# Mutations in a minibinder against a MarR family regulator

The target was a DNA-binding MarR family transcriptional regulator from Solirubrobacterales.

Target sequence: MSSRRYIALLYISAIEDLAAQLERRVALVTQLLRAHAPRGRSVGALLTLRRLDAEGPQRVTDLAAAELVTQPTMTVLVNRLEQDGLVRKTRDAEDARAVLVEITEVGRAQLTEVRAGRAAVLQERLDRLDDEARAALAAALPALDQLLDV

Starting binder sequence: GLTEKEIYNDAKFLFDLYLYDYGDNFEKIFDSVIDTFEDLHEEDDFVYNKTSKFVKDNWRDYQ

A model of the two together, with the target as the first chain:
């Protein structure tokens, strides 16, 4: 193996190592929050509610595309959320054949409660860190914002 | 018919949904995912076999 190819493999490995390490840590933080904030919903339910809260009413097909699942599978979730009072179905004013899914005030209240519970779990753990570790996490937030915006 | 990727994504989504409902009752989660797929795609042995395999393979991650 030439020196040039070996150096390229080391560089590629370093890039993949950061992405893999970030993925692993995000997954572990997600698991931690799921285990210690039991009043939460499934990931798919929370993402769907957040999308409806942020973007307004949407069709089941739009929600299914966003979650990368089939429409029948998204319908299972939507019916469950409706049964729990977290969403409601309405007609699209511009196309009466289309059904829109809309988050309710109960659904927004659940999002607020879940967010507060998850933040409390993280705050308890942040309080156990030394000042340097806590500052390092705070300094990383703008980079995470940029990562999400690309 | 459904692709393997669609089966995987749907099964993962439903498994996560029922995990919230049933916690560490993985037999109930398994039955619920399979029953849901049978209701949606009951006449497709390929879909049933792939879904069953996915749930059984991921059962160990939650033991």
């Amino acid at each position: 193996m030439s020196s040039r190819r070996y150096i390229a493999l080391l560089y590629i490995s370093a890039i993949e190592d950061l992405a893999a390490q970030l993925e692993r840590r995000v997954a572990l933080v997600t698991q931690l929050l799921r285990a210690h904030a039991p009043r939460g919903r499934s990931v798919g339910a929370l993402l769907t509610l957040r999308r409806l809260d942020a973007e307004g009413p949407q069709r089941v097909t739009d929600l299914a595309a966003a979650e990368l699942v089939t429409q029948p599978t998204m319908t299972v979730l939507v019916n469950r959320l409706e049964q729990d009072g977290l969403v409601r179905k309405t007609r699209d004013a511009e196309d009466a054949r289309a059904v829109l899914v809309e988050i309710t005030e109960v659904g927004r209240a659940q999002l607020t409660e879940v967010r507060a519970g998850r933040a409390a779990v993280l705050q308890e753990r942040l309080d156990r860190l030394d000042d340097e570790a806590r500052a390092a996490l705070a300094a990383a937030l703008p980079a995470l914002d940029q990562l999400l915006d690309v | 018919g459904l692709t393997e990727k669609e089966i995987y994504n749907d099964a993962k989504f439903l498994f996560d949904l029922y995990l919230y409902d049933y916690g560490d009752n993985f037999e109930k989660i398994f039955d619920s995912v399979i029953d849901t797929f049978e209701d949606l795609h009951e006449e497709d042995d390929f879909v049933y076999n792939k879904t069953s395999k996915f749930v059984k393979d991921n059962w160990r991650d939650y033991q």

All structures and binding effects described here came from computation rather than measurement.

## 1. Position 1

Serine in place of the binder's Gly1 was predicted to be tolerated. Neither residue made steady contact with the target from this terminal loop, and the starting design was retained.

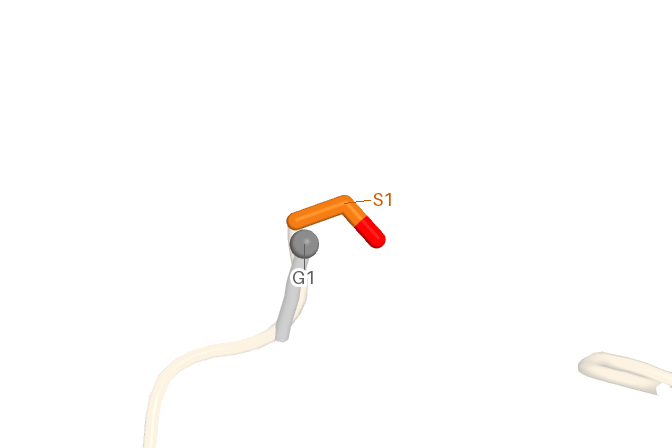
Serine (orange) in place of Gly1 (gray), with no target residue (blue in other close-ups) near enough to draw. These views use one predicted model apiece and draw its polar contacts as dashes; the text follows the consensus of the predictions, so the two can differ.

## 2. Positions 2 and 16

Serine in place of Leu2 and threonine in place of Asp16 were predicted to be very damaging. Leu2 had only grazed the target, whereas Asp16, in helix 1, had formed a salt bridge with target Arg34 and a hydrogen bond to the Val43 backbone. Losing these may have mattered, but the candidate could not be placed reliably.

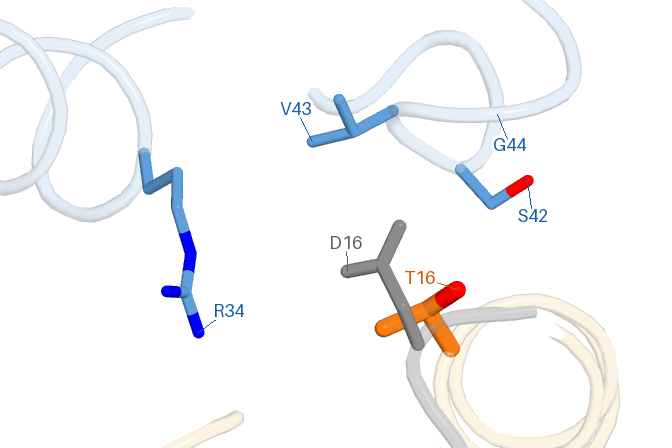
Threonine in place of Asp16, with target Arg34, Ser42 and Val43.

## 3. Positions 16 and 40

With serine in place of Asp16 and valine in place of Leu40, predicted binding was weaker. Val40, in helix 2, still rested against target Pro72, but the short, neutral Ser16 lost the bonds to target Arg34 and Val43, making it the likelier cause.

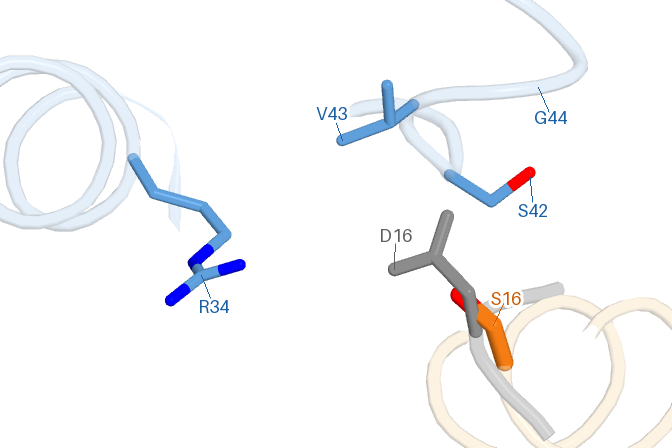
Serine in place of Asp16, with target Arg34, Ser42 and Val43.

## 4. Positions 13, 31 and 46

Leucine in place of Phe13, asparagine in place of Asp31 and tyrosine in place of Phe46 were together predicted to be advantageous. Leu13, in helix 1, kept the contacts with target Val69, Thr73 and Leu77 but gave up Gly44, Glu67 and Met74. Binder Asp16 also loosened its hold on target Ser42 and Val43, while positions 31 and 46 lay outside the interface.

Leucine may fit this largely nonpolar patch more comfortably than a rigid ring, although its effect was not isolated. All three mutations were carried forward.

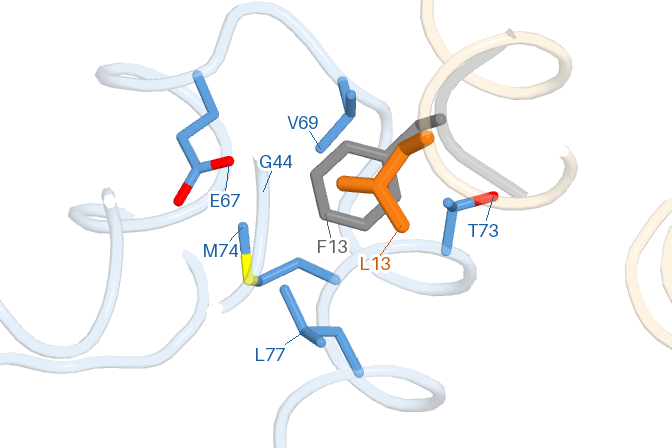
Leucine in place of Phe13, with target Gly44, Glu67, Val69, Thr73, Met74 and Leu77.

## 5. Position 16

Alanine in place of Asp16 had a strongly negative predicted effect. In the best design so far, Asp16 only brushed target Ser42 and Val43, so direct contacts did not explain so large a loss. Its negative charge may still have complemented nearby target Arg34.

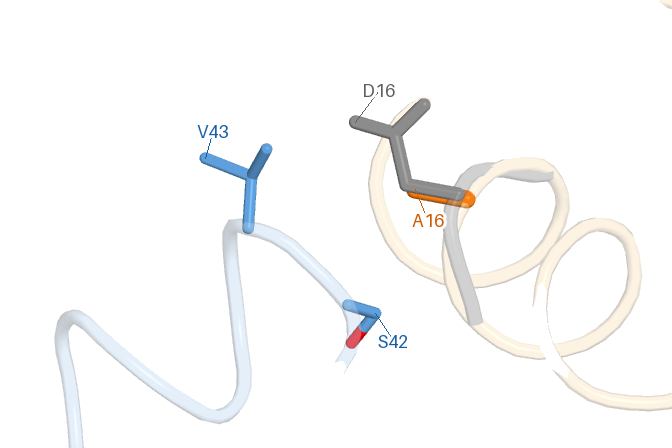
Alanine in place of Asp16, with target Ser42 and Val43.

## 6. Position 6

Serine in place of Glu6 was predicted to be harmful. The glutamate had reached from helix 1 to lie against target Thr70, which serine scarcely touched, suggesting that side-chain length mattered here.

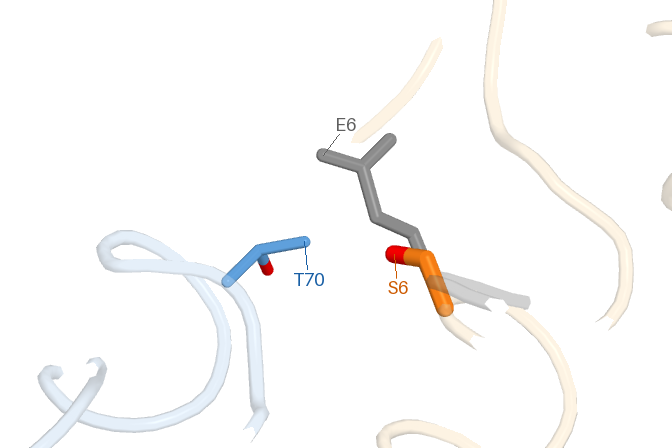
Serine in place of Glu6, with target Thr70.

## 7. Positions 10 and 62

Predicted binding weakened with asparagine in place of Asp10 and glutamate in place of Tyr62. Asn10, in helix 1, preserved the hydrogen bonds to target Thr70 and Thr73, though a neutral amide may accept them less strongly than a carboxylate. Position 62 had no steady target contact in either design. Elsewhere, binder Glu6 and Leu40 lost their packing against target Thr70 and Val76, respectively.

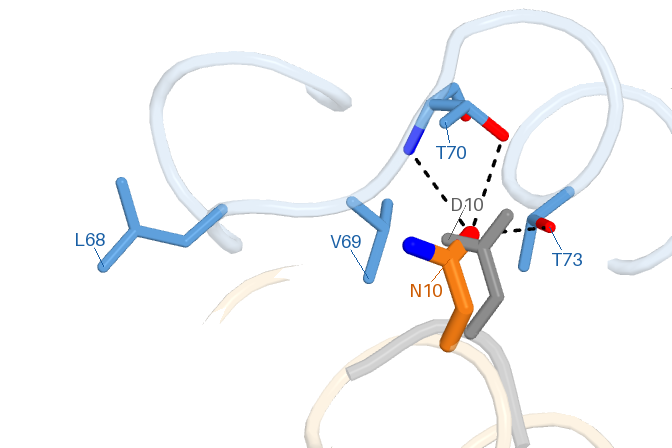
Asparagine in place of Asp10, with target Val69, Thr70 and Thr73.

## 8. Positions 10 and 16

Glutamine in place of Asp10 and glycine in place of Asp16 were predicted to be severely damaging. Gln10 kept the hydrogen bonds, but binder Glu6 no longer packed against target Thr70, nor Leu13 against target Thr73. The candidate lost two negative charges, and glycine may also have destabilized helix 1.

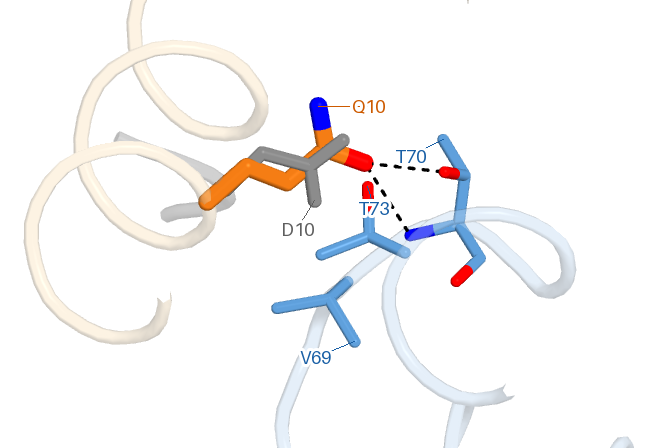
Glutamine in place of Asp10, with target Val69, Thr70 and Thr73.

## 9. Position 9

Glutamine in place of Asn9 was predicted to be harmless. The longer amide still leaned on target Leu68 but lost the hydrogen bond to its backbone, suggesting that this bond was dispensable. The mutation was not kept.

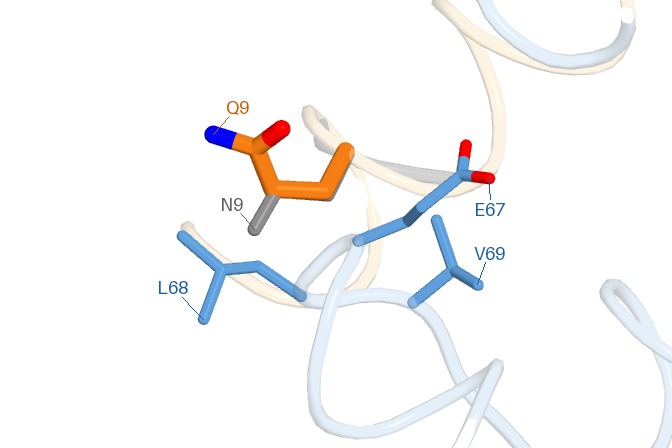
Glutamine in place of Asn9, with target Glu67, Leu68 and Val69.

## 10. Position 37

Isoleucine in place of Phe37 had a positive predicted effect. Neither residue steadily touched the target from helix 2, so contacts offered no explanation; better packing within the binder was one possibility. Ile37 joined the best design so far.

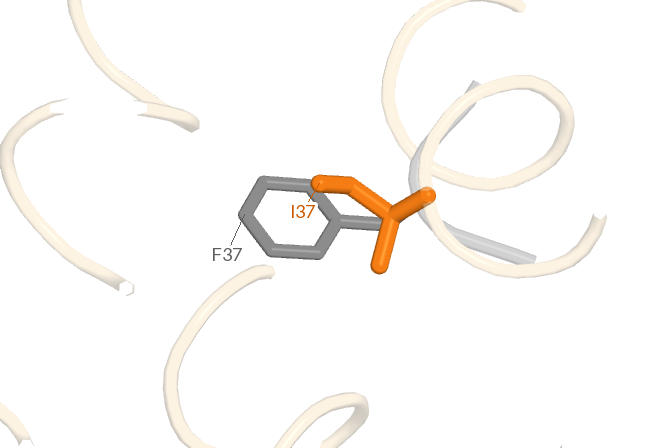
Isoleucine in place of Phe37, with no target residue close enough to draw.

## 11. Positions 10, 13 and 19

Glutamine in place of Asp10, methionine in place of Leu13 and histidine in place of Leu19 gave much weaker predicted binding. The original residues had engaged the target along helix 1: Asp10 at Thr70 and Thr73, Leu13 at the nonpolar patch, and the Leu19 backbone at Arg39. No dependable complex was obtained, and the three effects could not be separated.

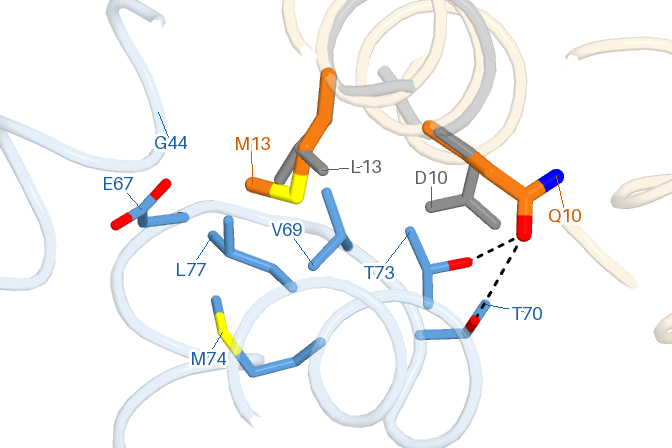
Methionine in place of Leu13 and glutamine in place of Asp10, with target Val69, Thr70, Thr73 and Leu77.

## 12. Positions 9 and 14

Aspartate in place of Asn9 and phenylalanine in place of Leu14 were predicted to be very harmful. The candidate's position on the target was uncertain. Aspartate lacks the amide that had bonded to the target's Leu68 backbone and may have been repelled by target Glu67. Phenylalanine may have been too bulky where Leu14 had met target Thr73.

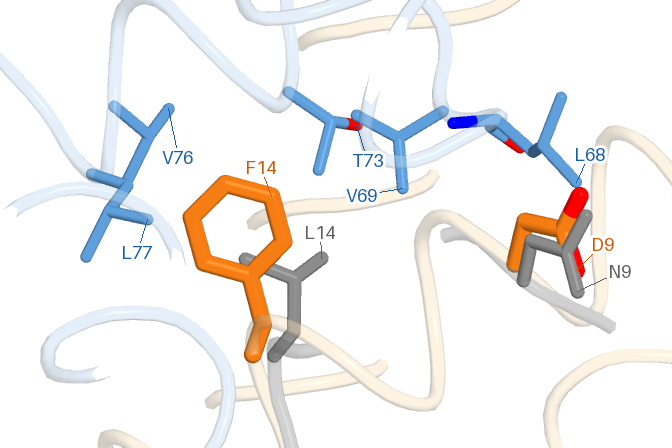
Aspartate in place of Asn9 and phenylalanine in place of Leu14, overlaid on the earlier pose, with target Leu68, Thr73 and Val76.

## 13. Positions 19, 20 and 21

The predicted effect of phenylalanine in place of Leu19, tryptophan in place of Tyr20 and proline in place of Asp21 was strongly negative. Trp20 lay along the target's Arg39–Arg41 loop, but the hydrogen bonds to target Arg39 and Gly40 disappeared. Pro21 gave up the salt bridge to target Arg80 and may also have distorted helix 1. Added nonpolar contact apparently could not offset these losses.

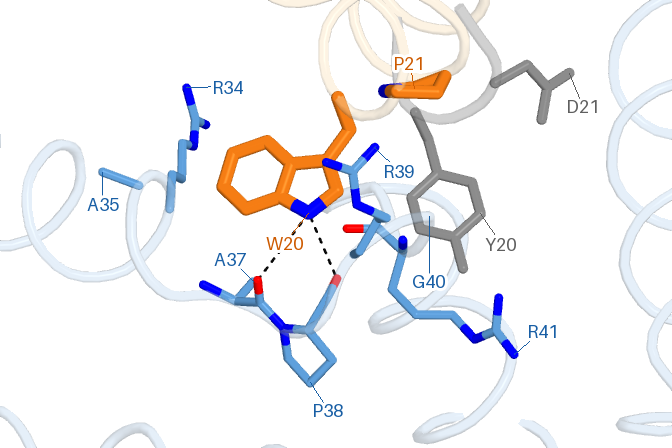
Tryptophan in place of Tyr20 and proline in place of Asp21, with target Arg39, Gly40 and Arg41.

## 14. Positions 10, 13 and 21

Glutamine in place of Asp10, methionine in place of Leu13 and glutamate in place of Asp21 were predicted to be highly damaging. No reliable binding geometry emerged. Each mutation lengthened a side chain, which may have upset the fit against target Thr70, Thr73 and Arg80.

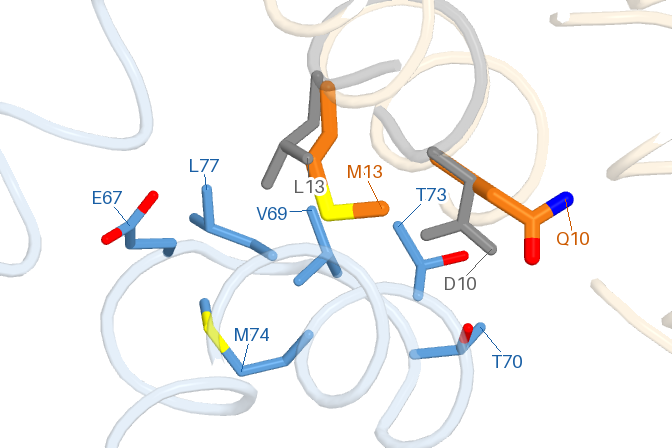
Methionine in place of Leu13 and glutamine in place of Asp10, overlaid on the earlier pose, with target Val69, Thr70, Thr73 and Leu77.

## 15. Positions 13, 16 and 19

With alanine in place of Leu13, serine in place of Asp16 and phenylalanine in place of Leu19, predicted binding was far weaker. Ala13 hardly reached target Val69, Thr73 and Leu77, probably leaving the patch underfilled. Ser16 met target Gly44 but carried no charge, and position 19 lost its backbone bond to target Arg39. New contacts from binder Leu17 to target Leu77 and Arg80 did not compensate.

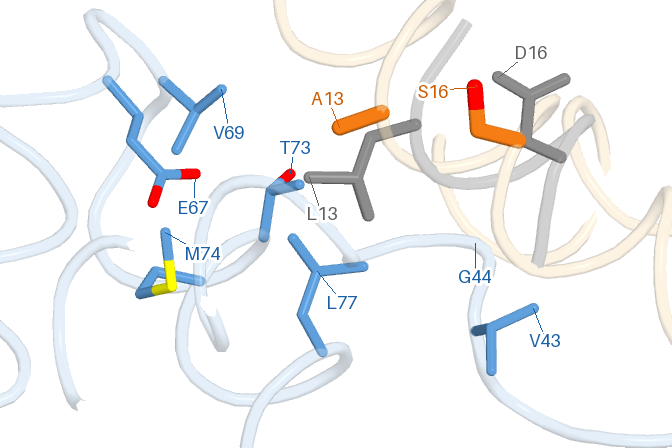
Alanine in place of Leu13 and serine in place of Asp16, with target Gly44, Val69, Thr73 and Leu77.

## 16. Positions 1 and 43

Serine in place of Gly1 and phenylalanine in place of Glu43 were predicted to be helpful. Neither loop position steadily contacted the target, but binder His41 now settled against target Thr70 and Pro72. Because Ser1 alone had been neutral in the starting design, Phe43 was the likelier contributor, perhaps by repositioning its loop. Both mutations were kept.

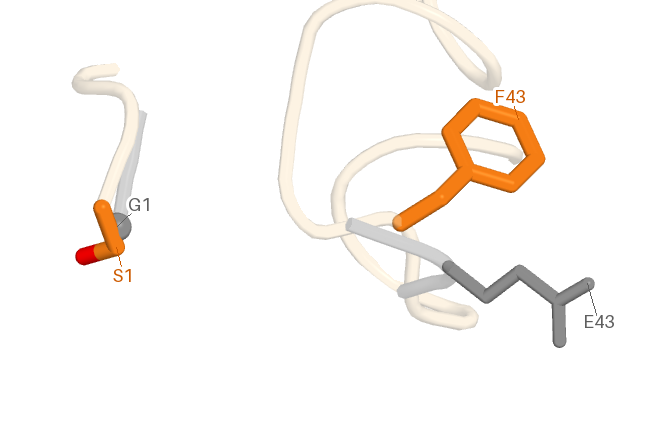
Serine in place of Gly1 and phenylalanine in place of Glu43, with no target residue close enough to draw.

## 17. Positions 38 and 56

Lysine in place of Glu38 and asparagine in place of Lys56 left predicted binding essentially unchanged. These sites in helices 2 and 3 made no lasting target contact, consistent with their tolerance of altered charge. Neither mutation was adopted.

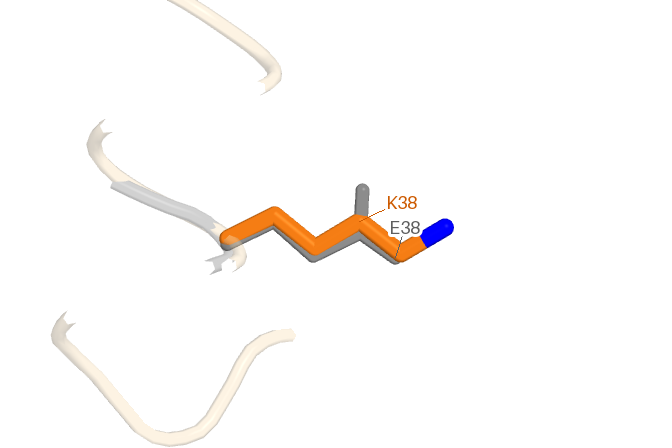
Lysine in place of Glu38, with no target residue close enough to draw.

## 18. Positions 40 and 62

Tyrosine in place of Leu40 and threonine in place of Tyr62 were predicted to be very damaging. Leu40 had covered target Pro72 and Val76, whereas the larger, more polar tyrosine kept only Pro72. In the best design so far, Tyr62 lay against target Arg34, a contact the shorter threonine lacked. Either loss could have contributed.

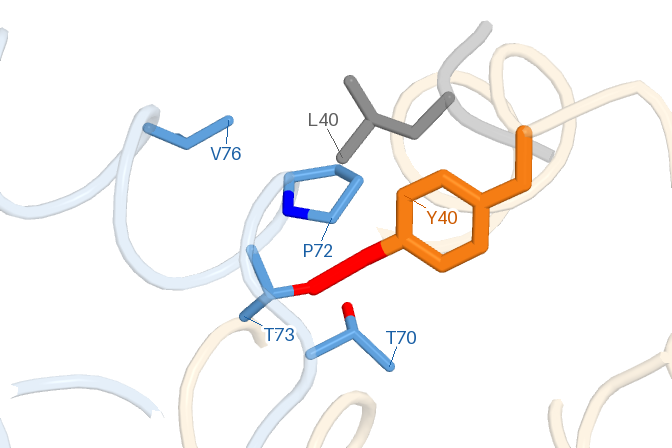
Tyrosine in place of Leu40, with target Pro72, Thr73 and Val76.

## 19. Positions 49, 56 and 58

Glutamate in place of Asn49, asparagine in place of Lys56 and phenylalanine in place of Asn58 were predicted to be tolerated. These helix 3 positions had no steady target contact before or after, and the mutations were not carried forward.

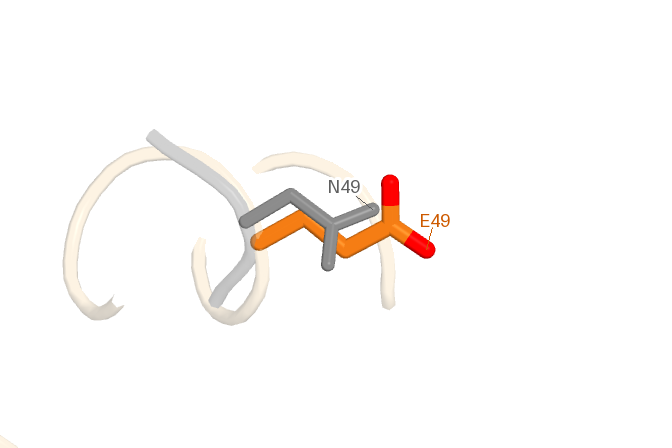
Glutamate in place of Asn49, with no target residue close enough to draw.

## The final design and what the predictions favor

Candidate 16 was the best overall, carrying Ser1, Leu13, Asn31, Ile37, Phe43 and Tyr46. Its predicted binding was far stronger than that of the starting design, and its interface was modelled with confidence.

Final sequence: SLTEKEIYNDAKLLFDLYLYDYGDNFEKIFNSVIDTIEDLHEFDDYVYNKTSKFVKDNWRDYQ

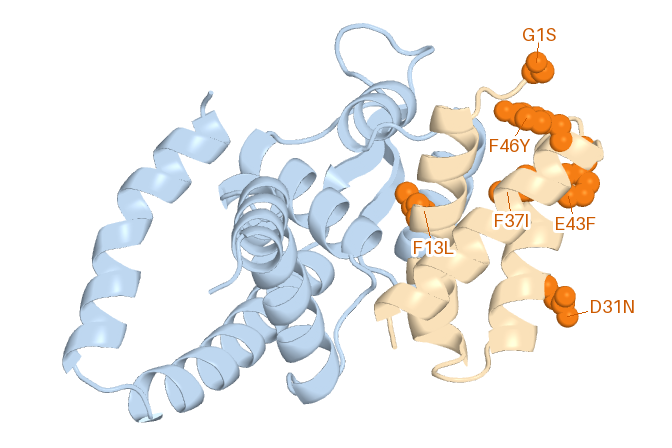
The final complex, with the target pale blue, the binder pale orange and the side chains that differ from the start as orange spheres.

The predictions favor an interface carried by binder helix 1, with medium-sized aliphatic residues at its center: Leu13 on target Val69, Thr73 and Leu77, and Leu14 on Thr73. Around them, they favor a short carboxylate at position 10 for target Thr70 and Thr73, the reach of glutamate at 6, aspartate at 16 and either amide at 9. Binder Tyr20 supplies a hydrogen bond to the target's Gly40 backbone, and Asp21 a salt bridge to target Arg80. Beyond that helix, binder Leu40 and His41 cover the surface around target Pro72, while Tyr62 meets target Arg34.

The clearest changes to avoid are alanine at 16 and serine at 6, each predicted to be harmful alone. Amides at 10, alanine or methionine at 13, aromatic rings at 14 or 40 and proline at 21 also appeared unfavorable, though only in combination with other mutations. Overall, the predictions favor preserving the acidic and aliphatic binding face while varying the residues that may support it, such as position 37.